Scientist: The starting design is a 125-residue nanobody, and its target is a protein from Dolichocephalovirinae annotated as MHC class I antigen, possibly a single domain.

Target: MYSGPLRISEGERFALDSYGNGAAYTFRDKTGKESVWMQDDDASAFRETYDALQTLLPSFGPDEILGILWNDHDYGAAASPDADA

Starting nanobody: DVQLVESGGGLVQPGGSLRLSCAASGFLFRTNGMGWFRQAPGKEREFIGAISFDEDRTYYADSEQGRFTISRDNSKNTLYLQMNSLRPEDTAVYYCAKLSRSNRRVSDEGNYSYWGQGTLVTVSS

A model of the two together, with the target as the first chain:
Amino acid sequence: MYSGPLRISEGERFALDSYGNGAAYTFRDKTGKESVWMQDDDASAFRETYDALQTLLPSFGPDEILGILWNDHDYGAAASPDADA
Amino acid sequence: DVQLVESGGGLVQPGGSLRLSCAASGFLFRTNGMGWFRQAPGKEREFIGAISFDEDRTYYADSEQGRFTISRDNSKNTLYLQMNSLRPEDTAVYYCAKLSRSNRRVSDEGNYSYWGQGTLVTVSS
């Protein structure tokens, strides 16, 4: 089992939790009540893109950065409903 | 909605040059990777190259290095493919595509979520 979660980013709509010091993530659309689990190579690829977007867009807030990932980079296409949705 | 529209295709003589354009809309262009593919008659779609959103790094199929150059203009939301020293074997429909996840294998067409309709390039005497 991974340690965590550690909430590493959160806006009004989206949230991002890290597990096992970046071995896995839960990327959540709180409004849509959906989330994506990513581990291992997927987690590494996701984090690299997340960091690159923050570097490119330092003035963007959490929902703006996470929204680009969810919508433009299609992470939301793999989302599953939350258990309590 | 995401739209990609290629233009600039046509008839060109062997040894000639051609620049293709891909006009993009419906997404934040500067934060997305893009790629070029082509499909010759009777063949499978073939990766040509891609350009990242960060630092505009370019990637080319091993067979295409040196003759083709990918670039982008974020102010015009336009992707370009400059093709030089064209050969009859370059005859194909050329497609631009939007990369789904930026740090995946860019040569895998399954990693591209949106595609243009294509523009025909014919290289013939």
């Amino acid at each position: 089992m991974y340690s965590g979660p550690l909430r590493i980013s959160e806006g009004e709509r989206f949230a991002l939790d890290s597990y096992g010091n970046g071995a896995a993530y839960t990327f959540r659309d709180k409004t849509g009540k959906e989330s994506v689990w990513m581990q291992d190579d997927d987690a590494s690829a996701f984090r690299e893109t997340y960091d690159a977007l923050q570097t490119l867009l330092p003035s963007f807030g959490p929902d703006e950065i996470l929204g680009i990932l969810w919508n433009d980079h299609d992470y939301g296409a793999a989302a599953s409903p939350d258990a309590d949705a | 909605d995401v739209q990609l529209v290629e233009s600039g295709g046509g008839l060109v003589q062997p040894g000639g040059s051609l620049r293709l354009s891909c006009a993009a809309s419906g997404f934040l262009f500067r934060t997305n990777g893009m790629g070029w593919f082509r499909q010759a008659p009777g063949k499978e779609r073939e990766f040509i190259g891609a350009i990242s959103f960060d630092e505009d790094r370019t990637y080319y199929a091993d067979s295409e290095q040196g003759r083709f150059t990918i670039s982008r203009d974020n102010s015009k939301n336009t992707l370009y493919l400059q093709m030089n020293s064209l050969r009859p074997e370059d005859t194909a429909v050329y497609y631009c595509a939007k990369l789904s996840r930026s740090n995946r294998r860019v040569s895998d067409e399954g990693n591209y979520s949106y595609w243009g309709q294509g523009t025909l390039v014919t290289v013939s005497s």

How does the nanobody sit?

Colleague: All the structures and effects on binding here are computed predictions, with no laboratory measurement behind them. Numbering runs sequentially along each chain, without an antibody scheme.

The nanobody meets a mostly helical surface. In CDR1, Thr31 lies against target Leu53 and Ile68 and makes a backbone hydrogen bond to target His73. In CDR2, Phe53 covers target Thr49, Ala52, Leu53, Leu56 and His73. CDR3 is more polar: Lys98 hydrogen-bonds to the backbone of target Asp72, and Ser100 to target Asp74. Its Arg101 rests on target Tyr75, while its Asn103 touches target Ala45 and hydrogen-bonds to target Thr49.

Scientist: Each trial alters the best nanobody so far, the template. What happens with Phe53 to Trp and Ser100 to Glu?

Colleague: Computed binding goes down, and the variant has no reliable placement. Tryptophan may be too large for the patch under Phe53, and glutamate would put a negative charge beside target Asp74. Either could be responsible.

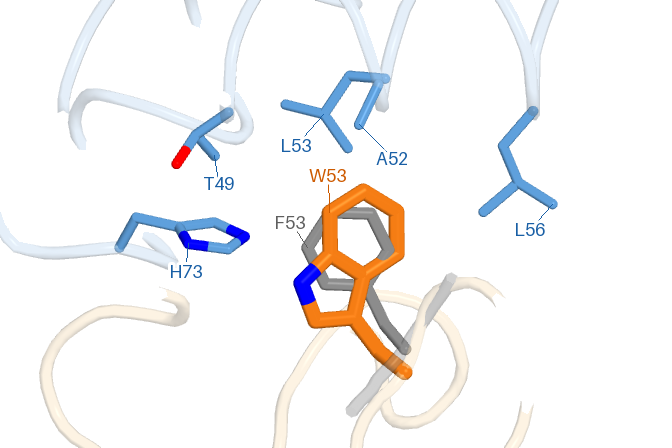
Phe53 to Trp beside target Thr49, Ala52, Leu53, Leu56 and His73, with the old side chain gray, the new one orange and target residues blue. Here and below, any dashes link polar atoms that lie close in one sampled model; a bond that most other predictions lack is treated as absent in the text.

Scientist: And Leu28 to His with Arg101 to Tyr?

Colleague: The pair underperforms in silico. In the template, Leu28 grazes target Ile68 and Asp72, and Arg101 lies on target Tyr75. The variant's position is uncertain, so I can only infer a cost from losing a hydrophobic side chain or a positive charge near this acidic surface.

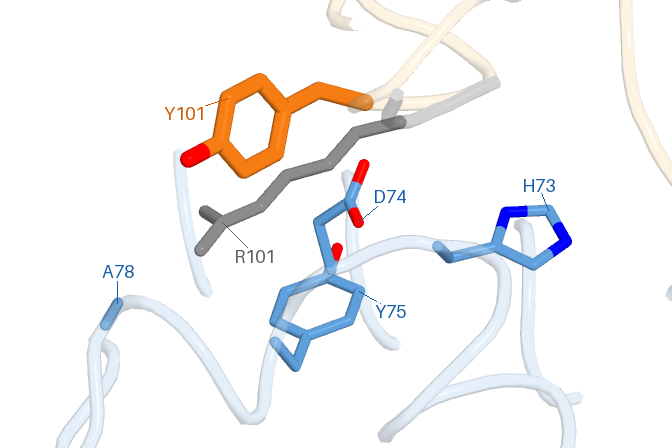
Arg101 to Tyr, with target His73, Asp74, Tyr75 and Ala78.

Scientist: What about Leu28 to Ile with Ser102 to Ala?

Colleague: Computed binding goes up, and this becomes the template. Both positions previously made only glancing contact. Ile28 now sits against target Ile68 and makes a backbone hydrogen bond to target Asp72, while Ala102 settles on target Thr49. Binder Ser100 also fits closer to target Asp74. A snugger fit probably helps, though neither replacement can be credited alone.

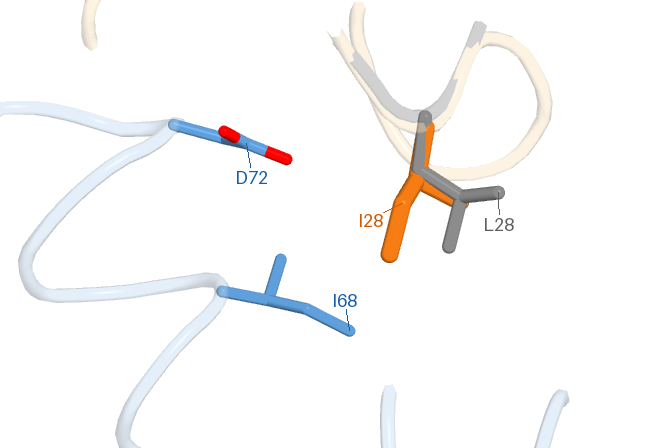
Leu28 to Ile, with target Ile68 and Asp72.

Scientist: How does Glu55 to Gly fare?

Colleague: It is predicted to be strongly deleterious. Binder Glu55 has no lasting target contact and the variant cannot be placed reliably, so contacts don't explain this. Glycine might loosen the CDR2 loop that presents Phe53.

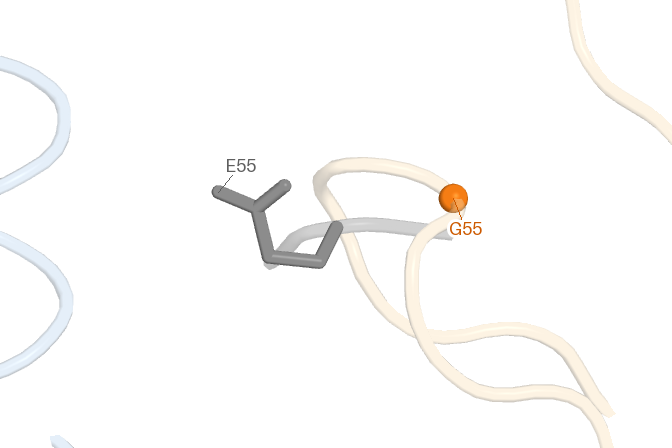
Glu55 to Gly, overlaid on the template's pose, with no target residue near enough to draw.

Scientist: And Ala102 to Gly?

Colleague: Computed binding goes down. Alanine rests on target Thr49, whereas glycine only brushes target Thr49, His73 and Tyr75. Binder Arg104 gains contact with target Ala45, but binder Asn103 loses hydrogen bonds to that residue's backbone and to target Thr49. The methyl group may both fill space and steady the loop.

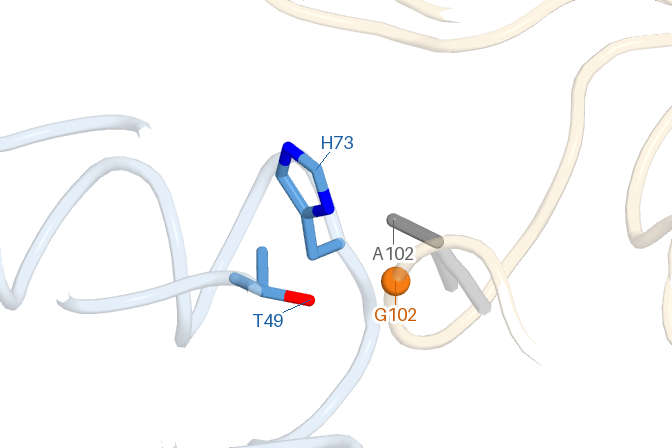
Ala102 to Gly, with target Thr49 and His73.

Scientist: What of Arg30 to Tyr with Ser100 to Asn?

Colleague: That underperforms badly in silico. In the template, Arg30 skims target Leu56, Leu57 and Phe60, and Ser100 hydrogen-bonds to target Asp74. Asparagine may not fit where serine does, but without a dependable pose the cause stays open.

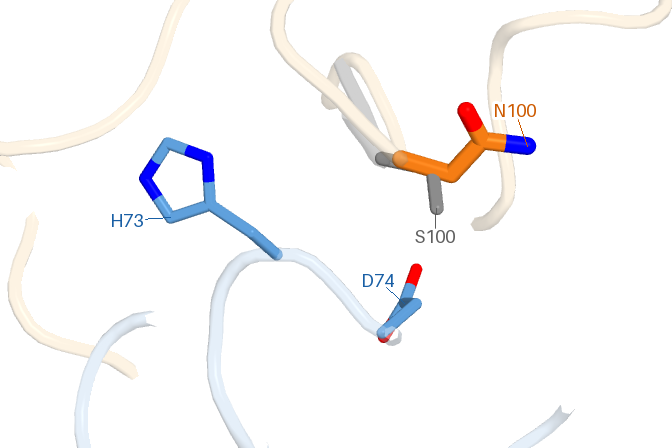
Ser100 to Asn, with target His73 and Asp74.

Scientist: And Thr31 to Leu alone?

Colleague: Computed binding falls sharply. Binder Thr31 nestles among target Leu53, Leu57 and Ile68, with its backbone bond to target His73, while the variant finds no convincing placement. Leucine suits those hydrophobic neighbours chemically, so the difficulty may be its size or shape.

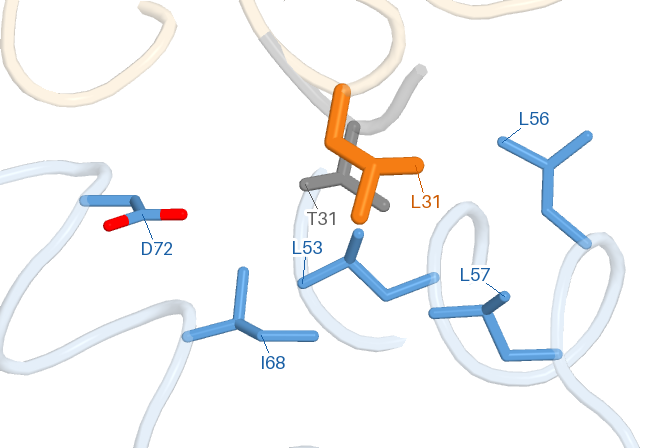
Thr31 to Leu, with target Leu53, Leu56, Leu57, Ile68 and Asp72.

Scientist: What comes of Arg57 to Lys with Arg104 to Tyr?

Colleague: The pair outperforms the template in silico, and both replacements are carried forward. Neither position holds a steady target contact before or after, so the contacts leave the gain unexplained.

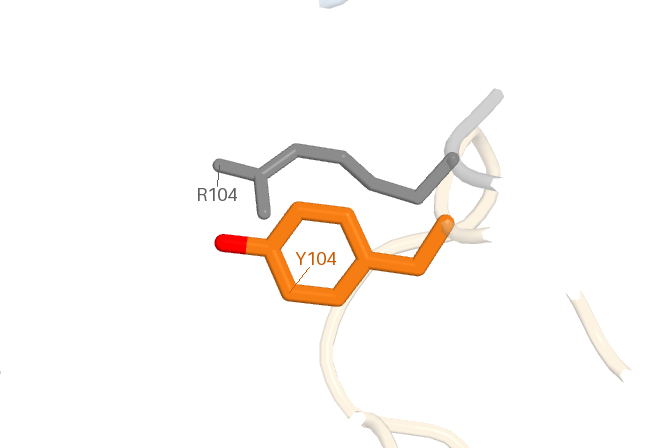
Arg104 to Tyr, with no target residue near enough to draw.

Scientist: How about Asn32 to His with Asn103 to Ile?

Colleague: Together they are predicted to be highly deleterious. In the template, Asn32 lightly touches target Asp72 and His73, and Asn103 leans on target Ala45. Histidine adds bulk and isoleucine removes a polar amide, but the variant's pose is too uncertain to show what matters.

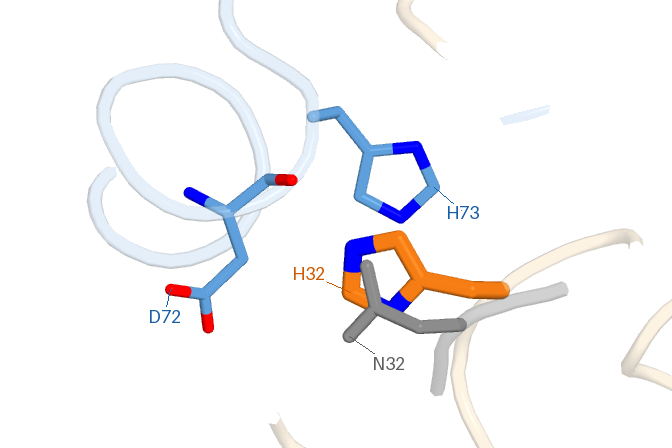
Asn32 to His, with target Asp72 and His73.

Scientist: And Ser100 to Asn with Ser113 to Lys?

Colleague: Computed binding goes down. Both serines hydrogen-bond to target Asp74 in the template. Binder Asn100 merely grazes target Asp72, His73 and Asp74. The new Lys113 forms a salt bridge with that Asp74, but binder Lys98 loses its own, so one charge pair replaces another. A new hydrogen bond from binder Arg101 to the backbone of target His73 apparently cannot compensate.

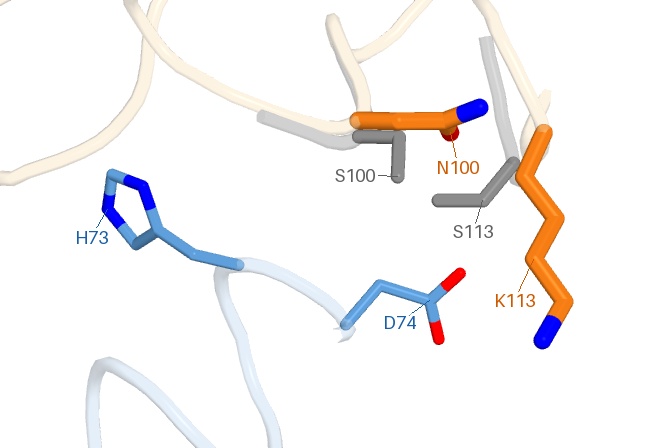
Ser100 to Asn and Ser113 to Lys, with target His73 and Asp74.

Scientist: What about Thr31 to Asn with Asp54 to Arg?

Colleague: This trial underperforms by a wide margin in silico and yields no trustworthy pose. Asparagine lacks the methyl group that threonine offers target Leu53 and Ile68. Binder Asp54 only skims target Ala52, but arginine reverses its charge and adds bulk. Either change might do harm.

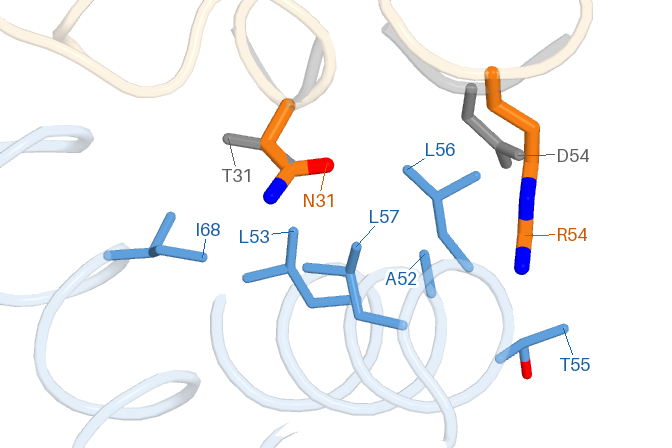
Thr31 to Asn and Asp54 to Arg, overlaid on the template's pose, with target Ala52, Leu53, Thr55, Leu56, Leu57 and Ile68.

Scientist: And Ser113 to Asn by itself?

Colleague: It is predicted to be deleterious. Asparagine keeps the hydrogen bond to target Asp74 and presses closer, yet binder Lys98 again loses its salt bridge there. Both larger residues tried at 113 coincide with that loss, suggesting that serine leaves the lysine room.

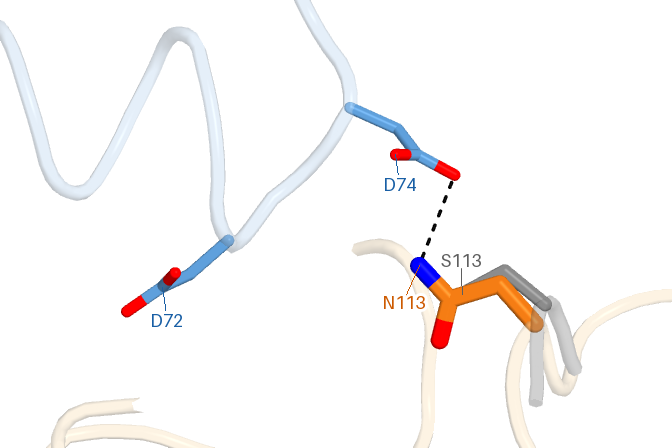
Ser113 to Asn, with target Asp72 and Asp74.

Scientist: What does Ile28 to Leu with Ala102 to Pro do?

Colleague: Computed binding goes down. Leucine keeps isoleucine's contacts with target Ile68 and Asp72. Proline sits firmly on target Thr49 and His73, which alanine only brushes in this template, and binder Arg101 gains contacts with that histidine. However, binder Phe53 loses its hold on target Thr49, Ala52 and His73. CDR3 may be gaining at CDR2's expense.

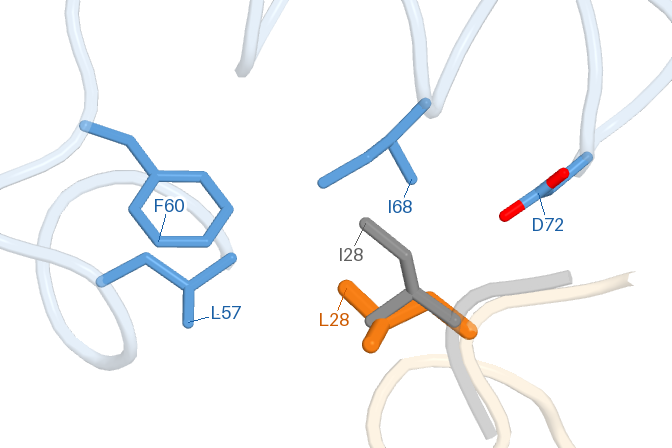
Ile28 to Leu, with target Leu57, Phe60, Ile68 and Asp72.

Scientist: And Ile28 to Gln with Ser100 to Phe?

Colleague: Computed binding drops steeply, and no clear arrangement emerges. Glutamine would offer a polar group to hydrophobic target Ile68, while phenylalanine swaps the hydroxyl beside target Asp74 for a bulky ring. Both are plausible mismatches.

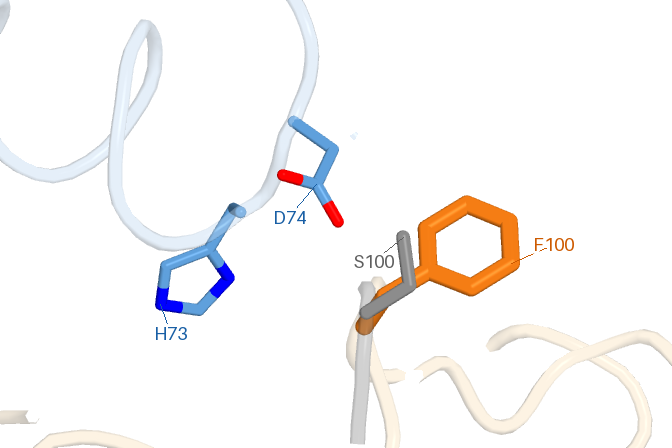
Ser100 to Phe, with target His73 and Asp74.

Scientist: How does Phe53 to Thr with Asn103 to Arg compare?

Colleague: It underperforms severely in silico. The complex is uncertain, but threonine probably cannot span the helical patch that phenylalanine covers, and arginine may be too long for asparagine's place against target Ala45.

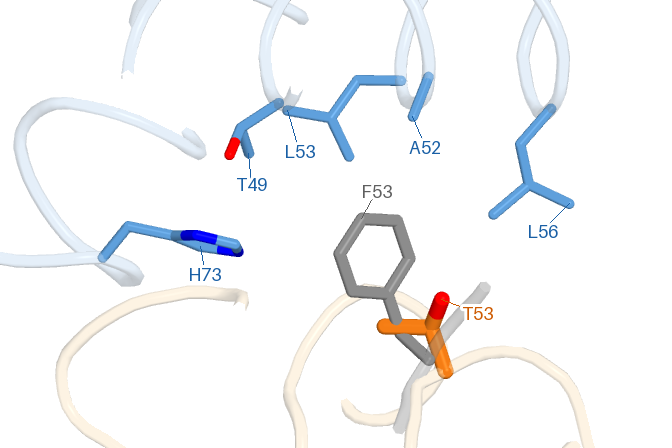
Phe53 to Thr, overlaid on the template's pose, with target Thr49, Ala52, Leu53, Leu56 and His73.

Scientist: What about Asn103 to Ile on its own?

Colleague: That is predicted to be strongly deleterious. Contact with target Ala45 gives way to faint touches on target Glu48 and Thr49, although binder Arg101 gains a backbone hydrogen bond to target Tyr75. A branched hydrophobic residue seems ill suited here, which could also account for the outcome when it accompanies Asn32 to His.

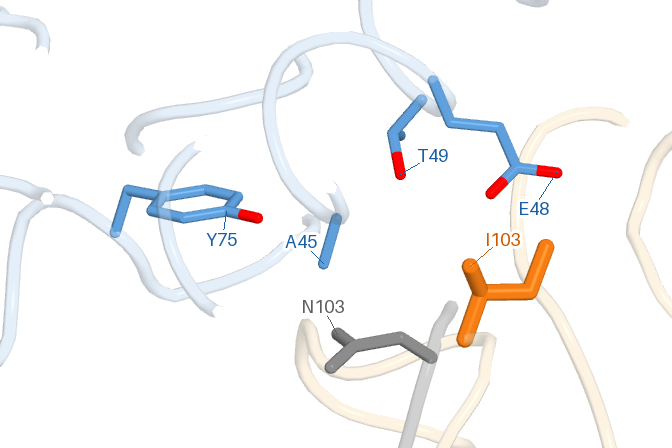
Asn103 to Ile, with target Ala45, Glu48, Thr49 and Tyr75.

Scientist: And Ser100 to Ala with Arg101 to Trp?

Colleague: Computed binding goes far down, with the nanobody's position unresolved. Alanine cannot make serine's side-chain hydrogen bond to target Asp74, and tryptophan replaces a flexible, charged partner of target Tyr75 with a rigid ring system. Their effects cannot be separated.

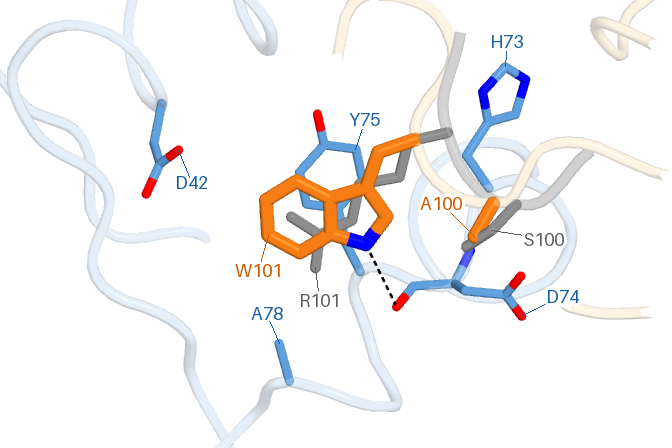
Ser100 to Ala and Arg101 to Trp, with target Asp42, His73, Asp74, Tyr75 and Ala78.

Scientist: What happens with Asn32 to Val?

Colleague: It is predicted to be beneficial and joins the template. Like asparagine, valine only grazes target Asp72 and His73, so contacts don't explain the gain. It might help shape CDR1.

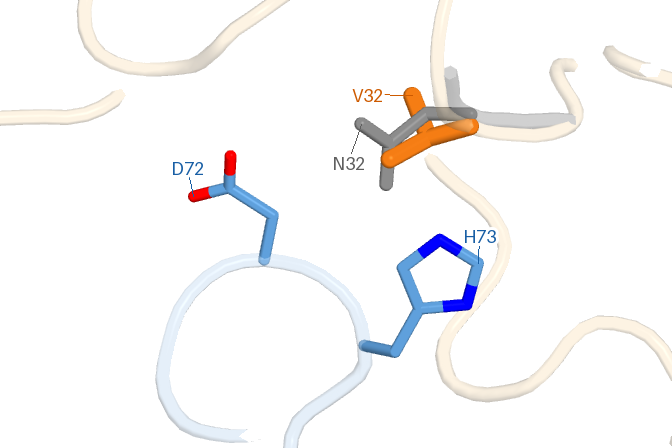
Asn32 to Val, with target Asp72 and His73.

Scientist: Which design is best overall?

Colleague: The one carrying Leu28 to Ile, Asn32 to Val, Arg57 to Lys, Ser102 to Ala and Arg104 to Tyr. It far outperforms the start in silico, with moderate confidence in its predicted interface.

Final nanobody: DVQLVESGGGLVQPGGSLRLSCAASGFIFRTVGMGWFRQAPGKEREFIGAISFDEDKTYYADSEQGRFTISRDNSKNTLYLQMNSLRPEDTAVYYCAKLSRANYRVSDEGNYSYWGQGTLVTVSS

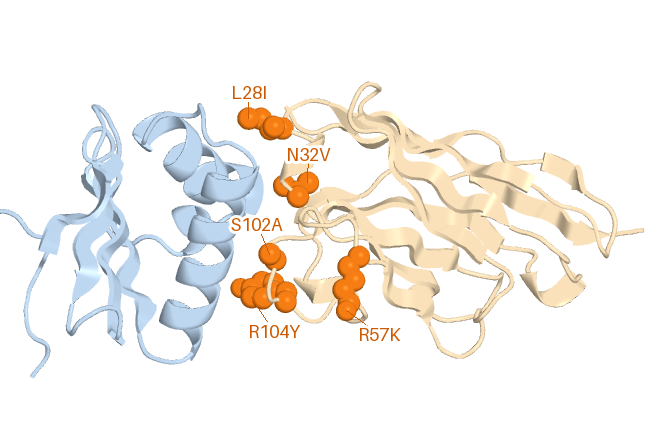
The final complex, with the target pale blue, the binder pale orange and side chains that differ from the start as orange spheres.

Scientist: So what does this target want from a binder?

Colleague: The predictions favor a closely fitted hydrophobic face against the helices: binder Ile28 on target Ile68, compact Thr31 against target Leu53 and Ile68, and the Phe53 ring across target Thr49, Ala52, Leu53 and His73.

Beside that, they favor a polar network around target Asp74, with binder Lys98 supplying the salt bridge and small Ser100 and Ser113 the hydrogen bonds. Binder Arg101 stays on target Tyr75 and binder Asn103 on target Ala45, with alanine between them. The evidence for binder positions 28, 53, 100 and 101 comes only from paired replacements, and Lys98 is never varied.

The predictions disfavor glycine at binder 55 or 102, leucine at 31, isoleucine at 103 and asparagine at 113. They also caution against new contacts that displace Phe53 or the Lys98 salt bridge.